Design review of a minibinder against an organic solvent tolerance-like domain protein

The target was an organic solvent tolerance-like N-terminal domain-containing protein from Alphaproteobacteria. Its site consisted mainly of a helix and the neighbouring strands, with hydrophobic side chains flanked by charged ones. All structures and binding effects described here were predicted by computation, and none was measured.

Target sequence: MTKVGGNITRRLAVLAGCALVVAPPALAHRSQTVLTTVLWNAATSILEVTHRFHNADAEAWLSQQRTGGGAETIDISIVRNQAQVMLYVEGHFALTDSGRAIALQPLGAEIEGEALLIYQECRLAQPPKALAINNQIFRDVFEGQTNLVNVRLAQRTRTLIFSGADGVKKAEGLL

Starting binder sequence: MEVEIIVRIDPRGRVTFRVSGRMNEYEKKRLRRILRFLKAAAELAQGSDDPEQARDLLERAVAALEDFVEEVNA

This is the structural model for those sequences.
């Protein structure tokens, strides 16, 4: 498996650490996937959320918004463009804990190799107990979009997969 | 001793900062993200099709910075 920058390689390395092997290298090197990590940081009482996806997917979405996918070149390294993607992600990712919405606040974006990282967080008085997640990111853009959410609470990890017409999923069994 | 951050946004939306005080590596990383967020929000506000949304995003970036300063100095 060949990696370029910090995009698919980092996602696959995390999955391989869990003894998971993703599709063989014969697939297009740029899969239409968002990897989201939801991490409870007990030291700070912050629920940290990071979304990671390929720069080209973000650029494709921006192009559709501005030109319907026309000839305009979109450069995601321009921070104004990153802010637009931040707003889109905020509107397409939702968390609840025990039926109450978690108000994730954007905390910026950065480029790492060929990937865009979008950061969000929410301070909570106690660790979340019953997370429910809806990840719609880029599922309105790419028919084959598959989104992975890794939920990490304490020493336990749960992976949720969103594709097709999937809606809300619960991260059960985490505590 | 105390962390202070002075922010200036000029009429063109350029954001400049002066930062003093000491922070650990986690705090420095968070501050860097917040300052980049503030810059991105300020630039969006200069040309957004939805200026109310862009202003709201900028206000949230400022609030995140203010909360950060309060937390590191607590």
């Amino acid at each position: 498996m060949t990696k370029v920058g910090g995009n698919i390689t980092r996602r696959l390395a995390v999955l391989a650490g869990c003894a998971l092997v993703v599709a063989p290298p014969a697939l297009a090197h740029r899969s239409q996937t968002v990897l989201t990590t939801v991490l409870w940081n007990a030291a700070t009482s912050i629920l940290e959320v990071t979304h990671r996806f390929h720069n080209a997917d973000a650029e494709a979405w921006l192009s559709q918004q501005r030109t319907g996918g026309g000839a305009e070149t979109i450069d995601i390294s321009i921070v104004r463009n990153q802010a637009q993607v931040m707003l889109y992600v905020e509107g397409h990712f939702a968390l609840t804990d025990s039926g109450r919405a978690i108000a994730l606040q954007p905390l910026g974006a950065e480029i790492e190799g060929e990937a865009l990282l979008i950061y969000q967080e929410c301070r909570l008085a106690q660790p979340p107990k019953a997370l429910a997640i809806n990840n719609q990111i880029f599922r309105d853009v790419f028919e084959g979009q598959t989104n992975l959410v890794n939920v990490r609470l304490a020493q336990r990890t749960r992976t949720l997969i969103f594709s097709g017409a999937d809606g809300v999923k619960k991260a059960e069994g985490l505590l | 001793m105390e962390v202070e951050i002075i922010v200036r946004i000029d009429p063109r939306g350029r954001v400049t900062f002066r930062v003093s005080g000491r922070m650990n590596e986690y705090e420095k990383k968070r501050l860097r993200r917040i300052l980049r967020f503030l810059k991105a929000a300020a630039e969006l506000a200069q040309g957004s099709d939805d200026p109310e949304q862009a202003r709201d995003l900028l206000e949230r970036a400022v609030a995140a910075l203010e909360d950060f300063v309060e937390e590191v100095n607590a």

The 74-residue binder laid its first helix across the site, with Phe37 against the target's Met86, Pro106, Leu107 and Gly108. Its second helix reached the target's Leu87, Glu90, Pro106 and Arg123. Every mutation was made in the binder and judged against the incumbent, the best design so far, which was initially the starting sequence.

1. E43Y replaced a glutamate in the first helix that rested against the target's Val79 and Arg80. The design was predicted to bind far worse, and the starting sequence remained the incumbent. Tyr43 kept only a backbone hydrogen bond with Arg80, and the binder's Ala40 lost contact with Val79. A flexible, acidic side chain probably suited the space beside the target's arginine better than a bulky, neutral ring.

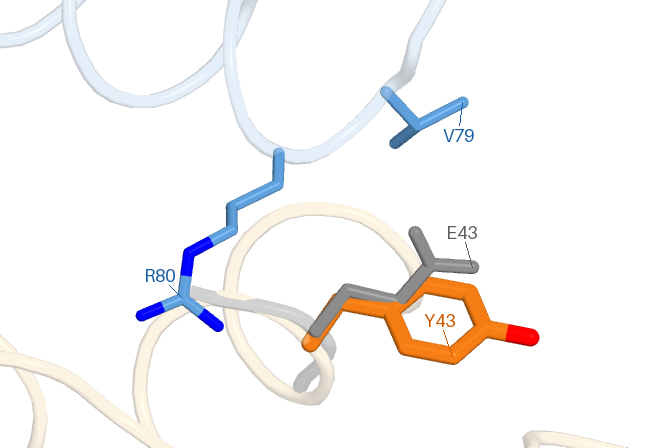
E43Y is shown beside the target's Val79 and Arg80, with the old side chain in gray, the new one in orange and target residues in blue. Dashes in these pictures mark polar contacts in a single prediction; the discussion ignores those that don't recur across predictions.

2. A40S added a hydroxyl to a first-helix alanine that sat against the target's Val79 and Ala83. Predicted affinity rose, and this design became the incumbent. Ser40 kept the same partners while the binder shifted, bringing its Arg33 onto the target's Leu107 and breaking the hydrogen bond from its Tyr26 to the target's Glu48. Serine was evidently small enough to fit, and the benefit may have come from the altered seating, although the contacts did not settle this.

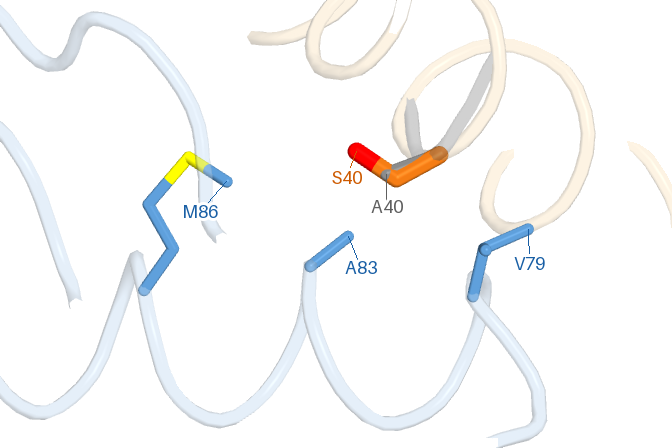
A40S is shown with the target's Val79, Ala83 and Met86, with the old binder laid onto the new pose.

3. E2D shortened an acidic side chain near the binder's amino terminus that had no stable contact with the target. Predicted binding was essentially unchanged, so the mutation was not kept. Asp2 also stayed clear of the target, though the binder moved and its Tyr26 regained the hydrogen bond to Glu48. A neutral result was unsurprising for a swap that preserved charge outside the interface.

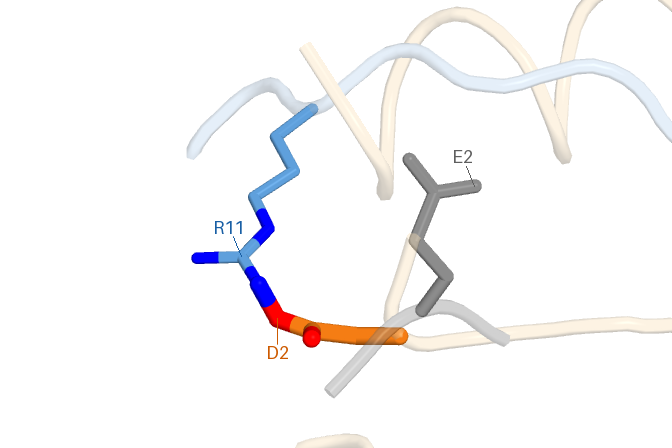
E2D is shown with the target's Arg11, with the old binder laid onto the new pose.

4. N24M exchanged a loop asparagine just before the first helix, with no lasting target contact, for a hydrophobic methionine. By the model, this design was less likely to bind, and it was dropped. The pose shifted, but Met24 found no steady partner, so the contacts did not explain the loss. Asparagine often caps the start of a helix, and methionine may have removed such support.

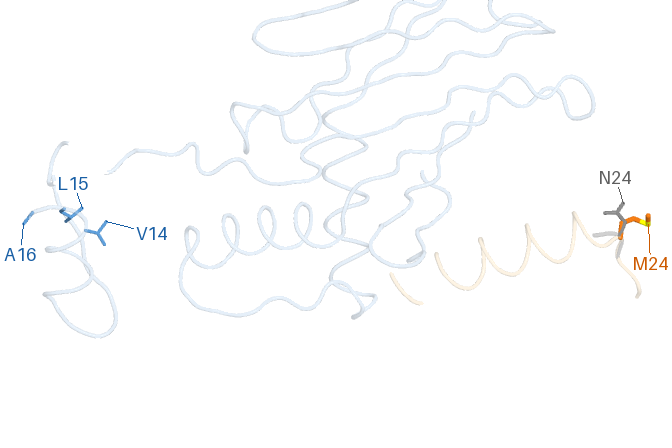
N24M is shown with the target's Val14, Leu15 and Ala16.

5. R8E+R33I changed two arginines: Arg8, in the first strand, made no steady target contact, while Arg33, in the first helix, lay on the target's Leu107 and Tyr119. The pair was predicted to bind better and was carried forward with A40S. Glu8 remained outside the interface, whereas Ile33 kept the arginine's partners and also covered Gly108. As the binder resettled, its Tyr26 hydrogen-bonded to the target's Glu48 and its Arg32 formed a salt bridge with Glu110. A branched hydrocarbon plausibly matched this nonpolar strand surface better than arginine, but neither mutation was tried alone, so the credit could not be assigned.

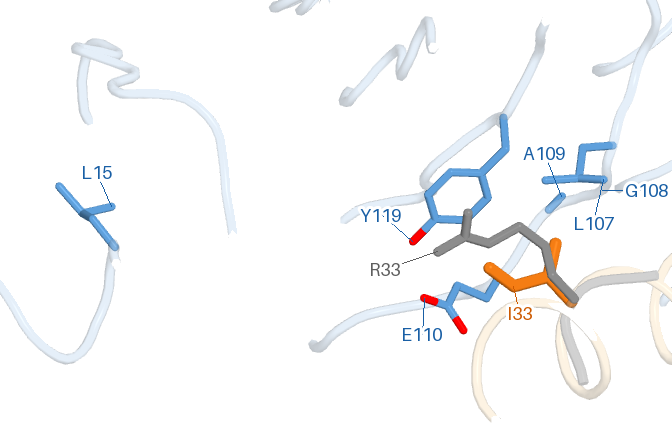
R33I is shown with the target's Leu15, Leu107, Gly108, Ala109, Glu110 and Tyr119.

6. I33H put an imidazole ring where isoleucine covered the target's Leu107, Gly108 and Tyr119. Predicted affinity fell sharply, and Ile33 stayed. The model could not place this binder with confidence, so no new contacts could be read. The patch probably needed aliphatic carbon, which isoleucine and the long stem of arginine could both supply but a rigid, polar ring could not.

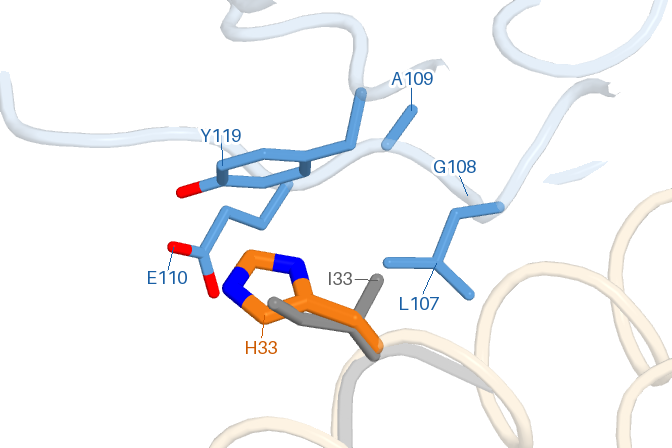
I33H is shown with the target's Leu107, Gly108, Ala109, Glu110 and Tyr119, with the variant laid onto the earlier design's pose.

7. Q53D altered a second-helix glutamine that leaned on the target's Leu87. Predicted binding was reduced, and the incumbent stood. In the shifted pose, Asp53 only grazed Leu87. Aspartate is shorter than glutamine and carries a charge, which likely made it a poorer cover for a leucine.

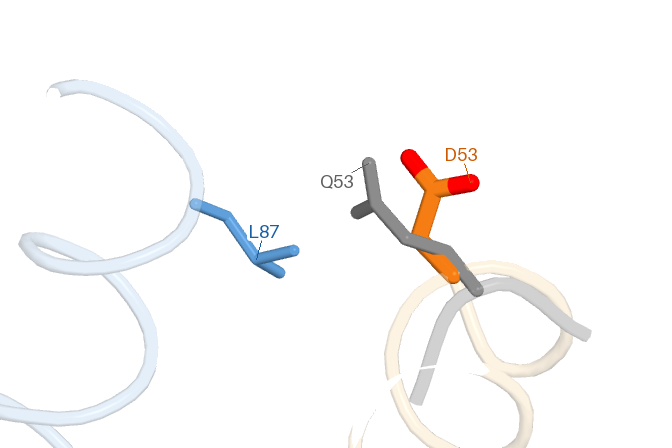
Q53D is shown beside the target's Leu87.

8. Y26H replaced the tyrosine near the start of the first helix, which touched the target's Thr44 and hydrogen-bonded to Glu48. The design was predicted to bind worse and was set aside. His26 held neither contact, although the binder shifted and its Arg30 settled against the target's Leu107. The smaller ring apparently lacked the reach of tyrosine and its hydroxyl.

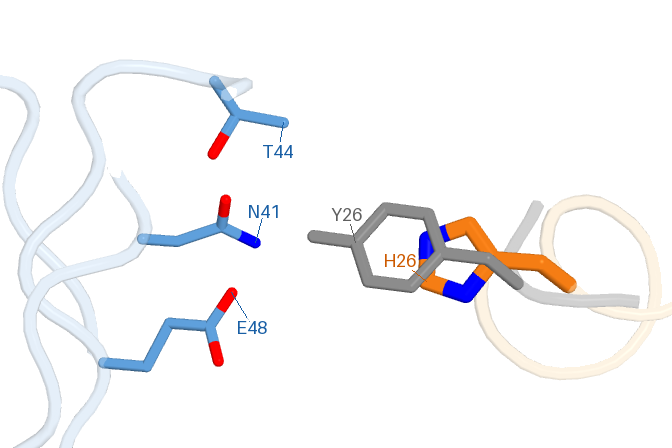
Y26H is shown with the target's Asn41, Thr44 and Glu48.

9. R30M removed the charge from a first-helix arginine that formed a salt bridge with the target's Glu121. The model made this design much less likely to bind, so Arg30 was retained. The binder adopted a different pose, with Met30 over on the target's helix, against Arg80, Ala83, Gln84 and Leu87. This suggested that the salt bridge helped set the binder's orientation, and that the new packing was a poor substitute.

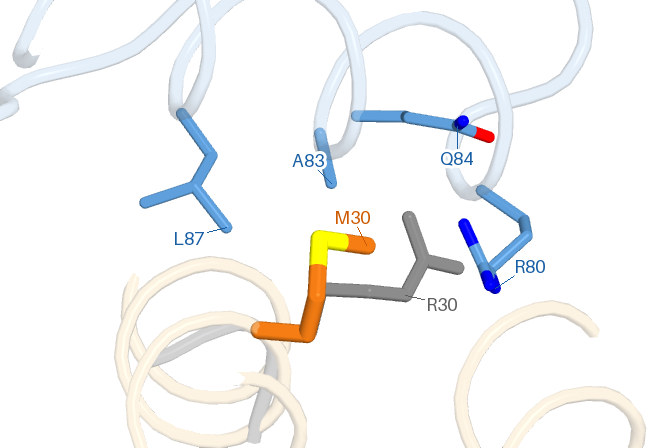
R30M is shown with the target's Arg80, Ala83, Gln84 and Leu87, with the old binder laid onto the new pose.

10. L44W enlarged a leucine, late in the first helix, that sat against the target's Arg80 and Ala83. A large fall in predicted affinity followed, and the mutation was discarded. Trp44 kept those partners and extended to Gln84 and Leu87, while the binder shifted. The indole may have been too bulky for the two helices to sit well together, despite touching more of the target.

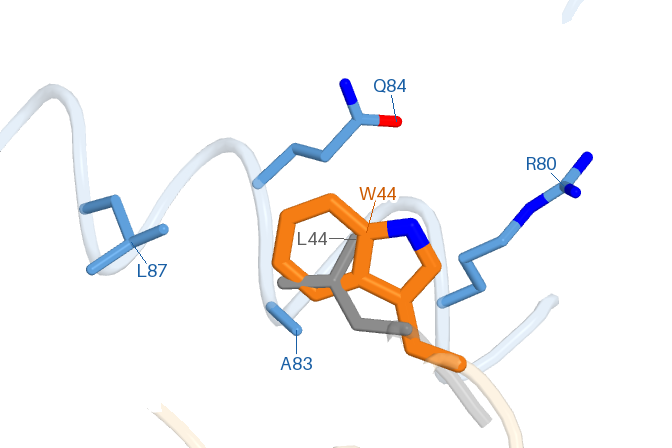
L44W is shown with the target's Arg80, Ala83, Gln84 and Leu87.

11. A41G+E71R changed a first-helix alanine that just brushed the target's Ala83 and a second-helix glutamate that formed a salt bridge with Arg123. This design was predicted to bind far worse, and neither mutation was kept. Gly41 had no stable contact, and Arg71 lay against Arg123, putting positive charges side by side. The binder also shifted, bringing its Leu44 onto the target's Gln84. Charge repulsion and glycine's tendency to weaken a helix were both plausible causes, and the paired change could not separate them.

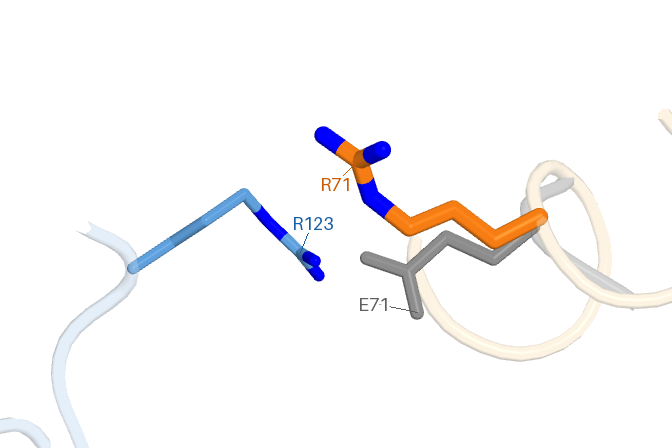
E71R is shown beside the target's Arg123, with the old binder laid onto the new pose.

12. S40D introduced a carboxylate where serine lay against the target's Val79 and Ala83. Predicted binding was greatly reduced, and Ser40 remained. Asp40 touched only Val79. The interface rearranged: the binder's Ile33 left Gly108, its Leu44 moved from Ala83 to Val79, and its Tyr26 and Leu57 gained packing against Glu48 and Met86, respectively. Since alanine and serine both fitted here, aspartate's charge and extra bulk probably clashed with this close, nonpolar surface.

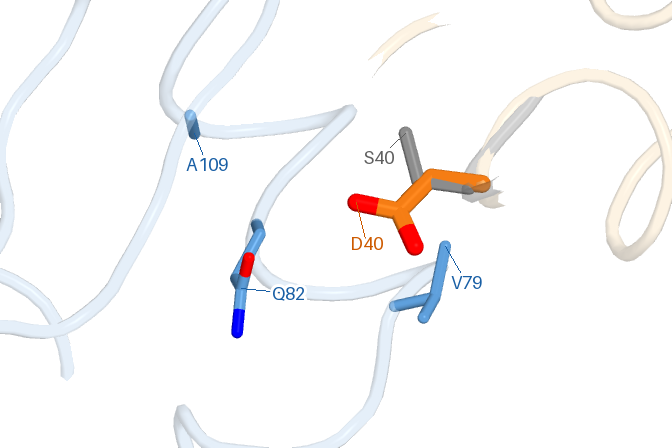
S40D is shown with the target's Val79, Gln82 and Ala109, with the old binder laid onto the new pose.

13. R36N shortened a first-helix arginine that, in the incumbent, made only glancing contact with the target's Ala109 and Glu110. Predicted binding was improved, and the design became the incumbent. With a shift in pose, Asn36 hydrogen-bonded to the target's Gln82 and to the backbone of Ala109. A short amide, able to donate and accept hydrogen bonds, seemed well suited to linking the target's helix and strand, while the binder's Arg32 still paired with Glu110.

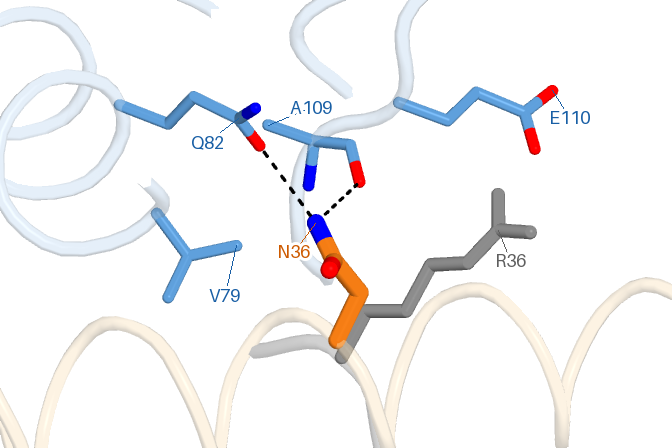
R36N is shown with the target's Val79, Gln82, Ala109 and Glu110.

14. G47S added a side chain to a glycine in the loop after the first helix, which by then had no steady target contact. The design was about as likely to bind, by the model, and the incumbent was retained. Ser47 barely reached the target's Arg80, probably too lightly to matter.

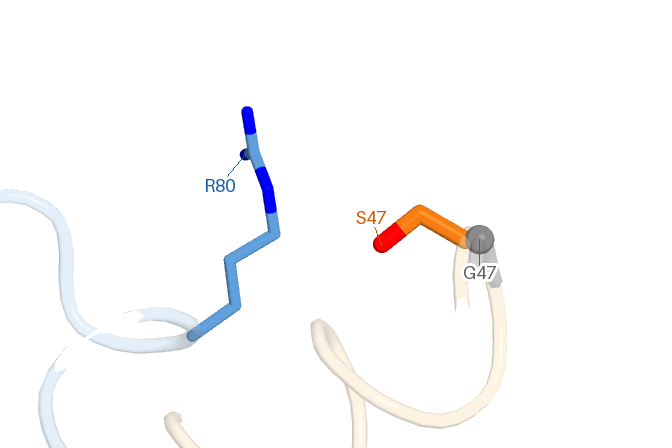
G47S is shown beside the target's Arg80.

15. E59A trimmed a second-helix glutamate that made no stable contact with the target. Predicted affinity stayed about level, and the mutation was not adopted. The pose shifted, but Ala59 likewise remained off the interface, consistent with a position that contributed little.

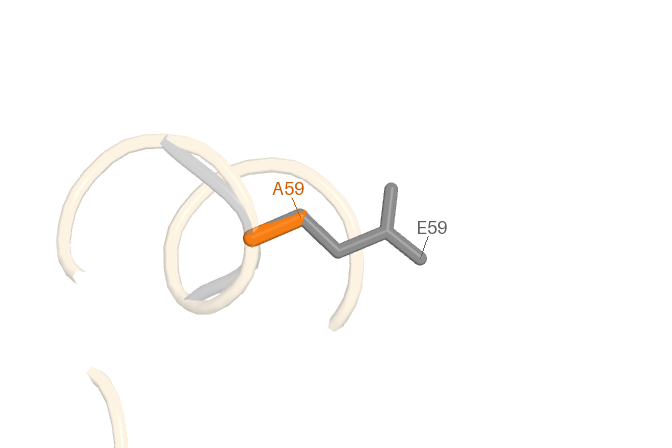
E59A is shown with the old binder laid onto the new pose and no target residue near enough to draw.

The best design overall was design 13, carrying R8E+R33I+R36N+A40S. It was predicted to bind far better than the starting binder, and its interface was modelled with confidence.

Final binder sequence: MEVEIIVEIDPRGRVTFRVSGRMNEYEKKRLRIILNFLKSAAELAQGSDDPEQARDLLERAVAALEDFVEEVNA

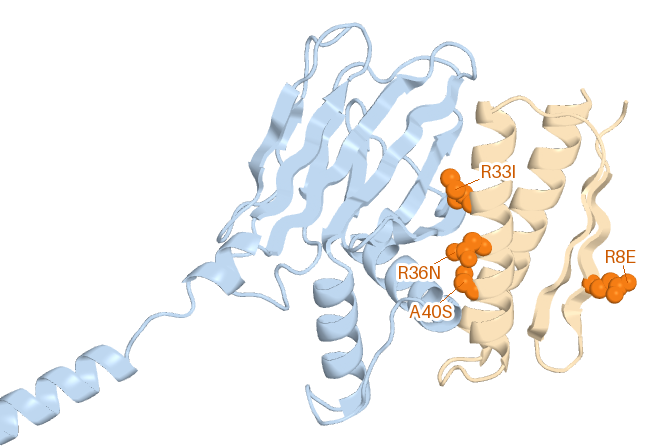
The whole final complex is shown with the target in pale blue, the binder in pale orange and the side chains that differ from the start as orange spheres.

For this target, the predictions favored a binder helix with a nonpolar centre over the strand carrying the target's Leu107. The binder's Ile33, Ile34 and Phe37 covered that surface, although positions 34 and 37 were never varied. Against the target's helix, the preferred binder residues were a small, neutral serine at 40, glutamate at 43, a moderately sized leucine at 44 and glutamine at 53.

Around this centre, the model favored polar groups with matching reach and charge: the binder's Asn36 between Gln82 and the Ala109 backbone, Tyr26 at Glu48, and Arg30 at Glu121. Further salt bridges joined the binder's Arg32 to Glu110, Arg60 to Glu90 and Glu71 to Arg123, though none was tested alone.

The predictions argued against the bulky aromatics tried at binder positions 43 and 44, histidine at 26 or 33, aspartate at 40 or 53, methionine at 24 or 30 and, less certainly, glycine at 41 or a positive charge facing the target's Arg123. The swaps at 2, 47 and 59 made little predicted difference. Overall, the model preferred side chains that fitted the available space and chemistry over those that simply touched more of the target.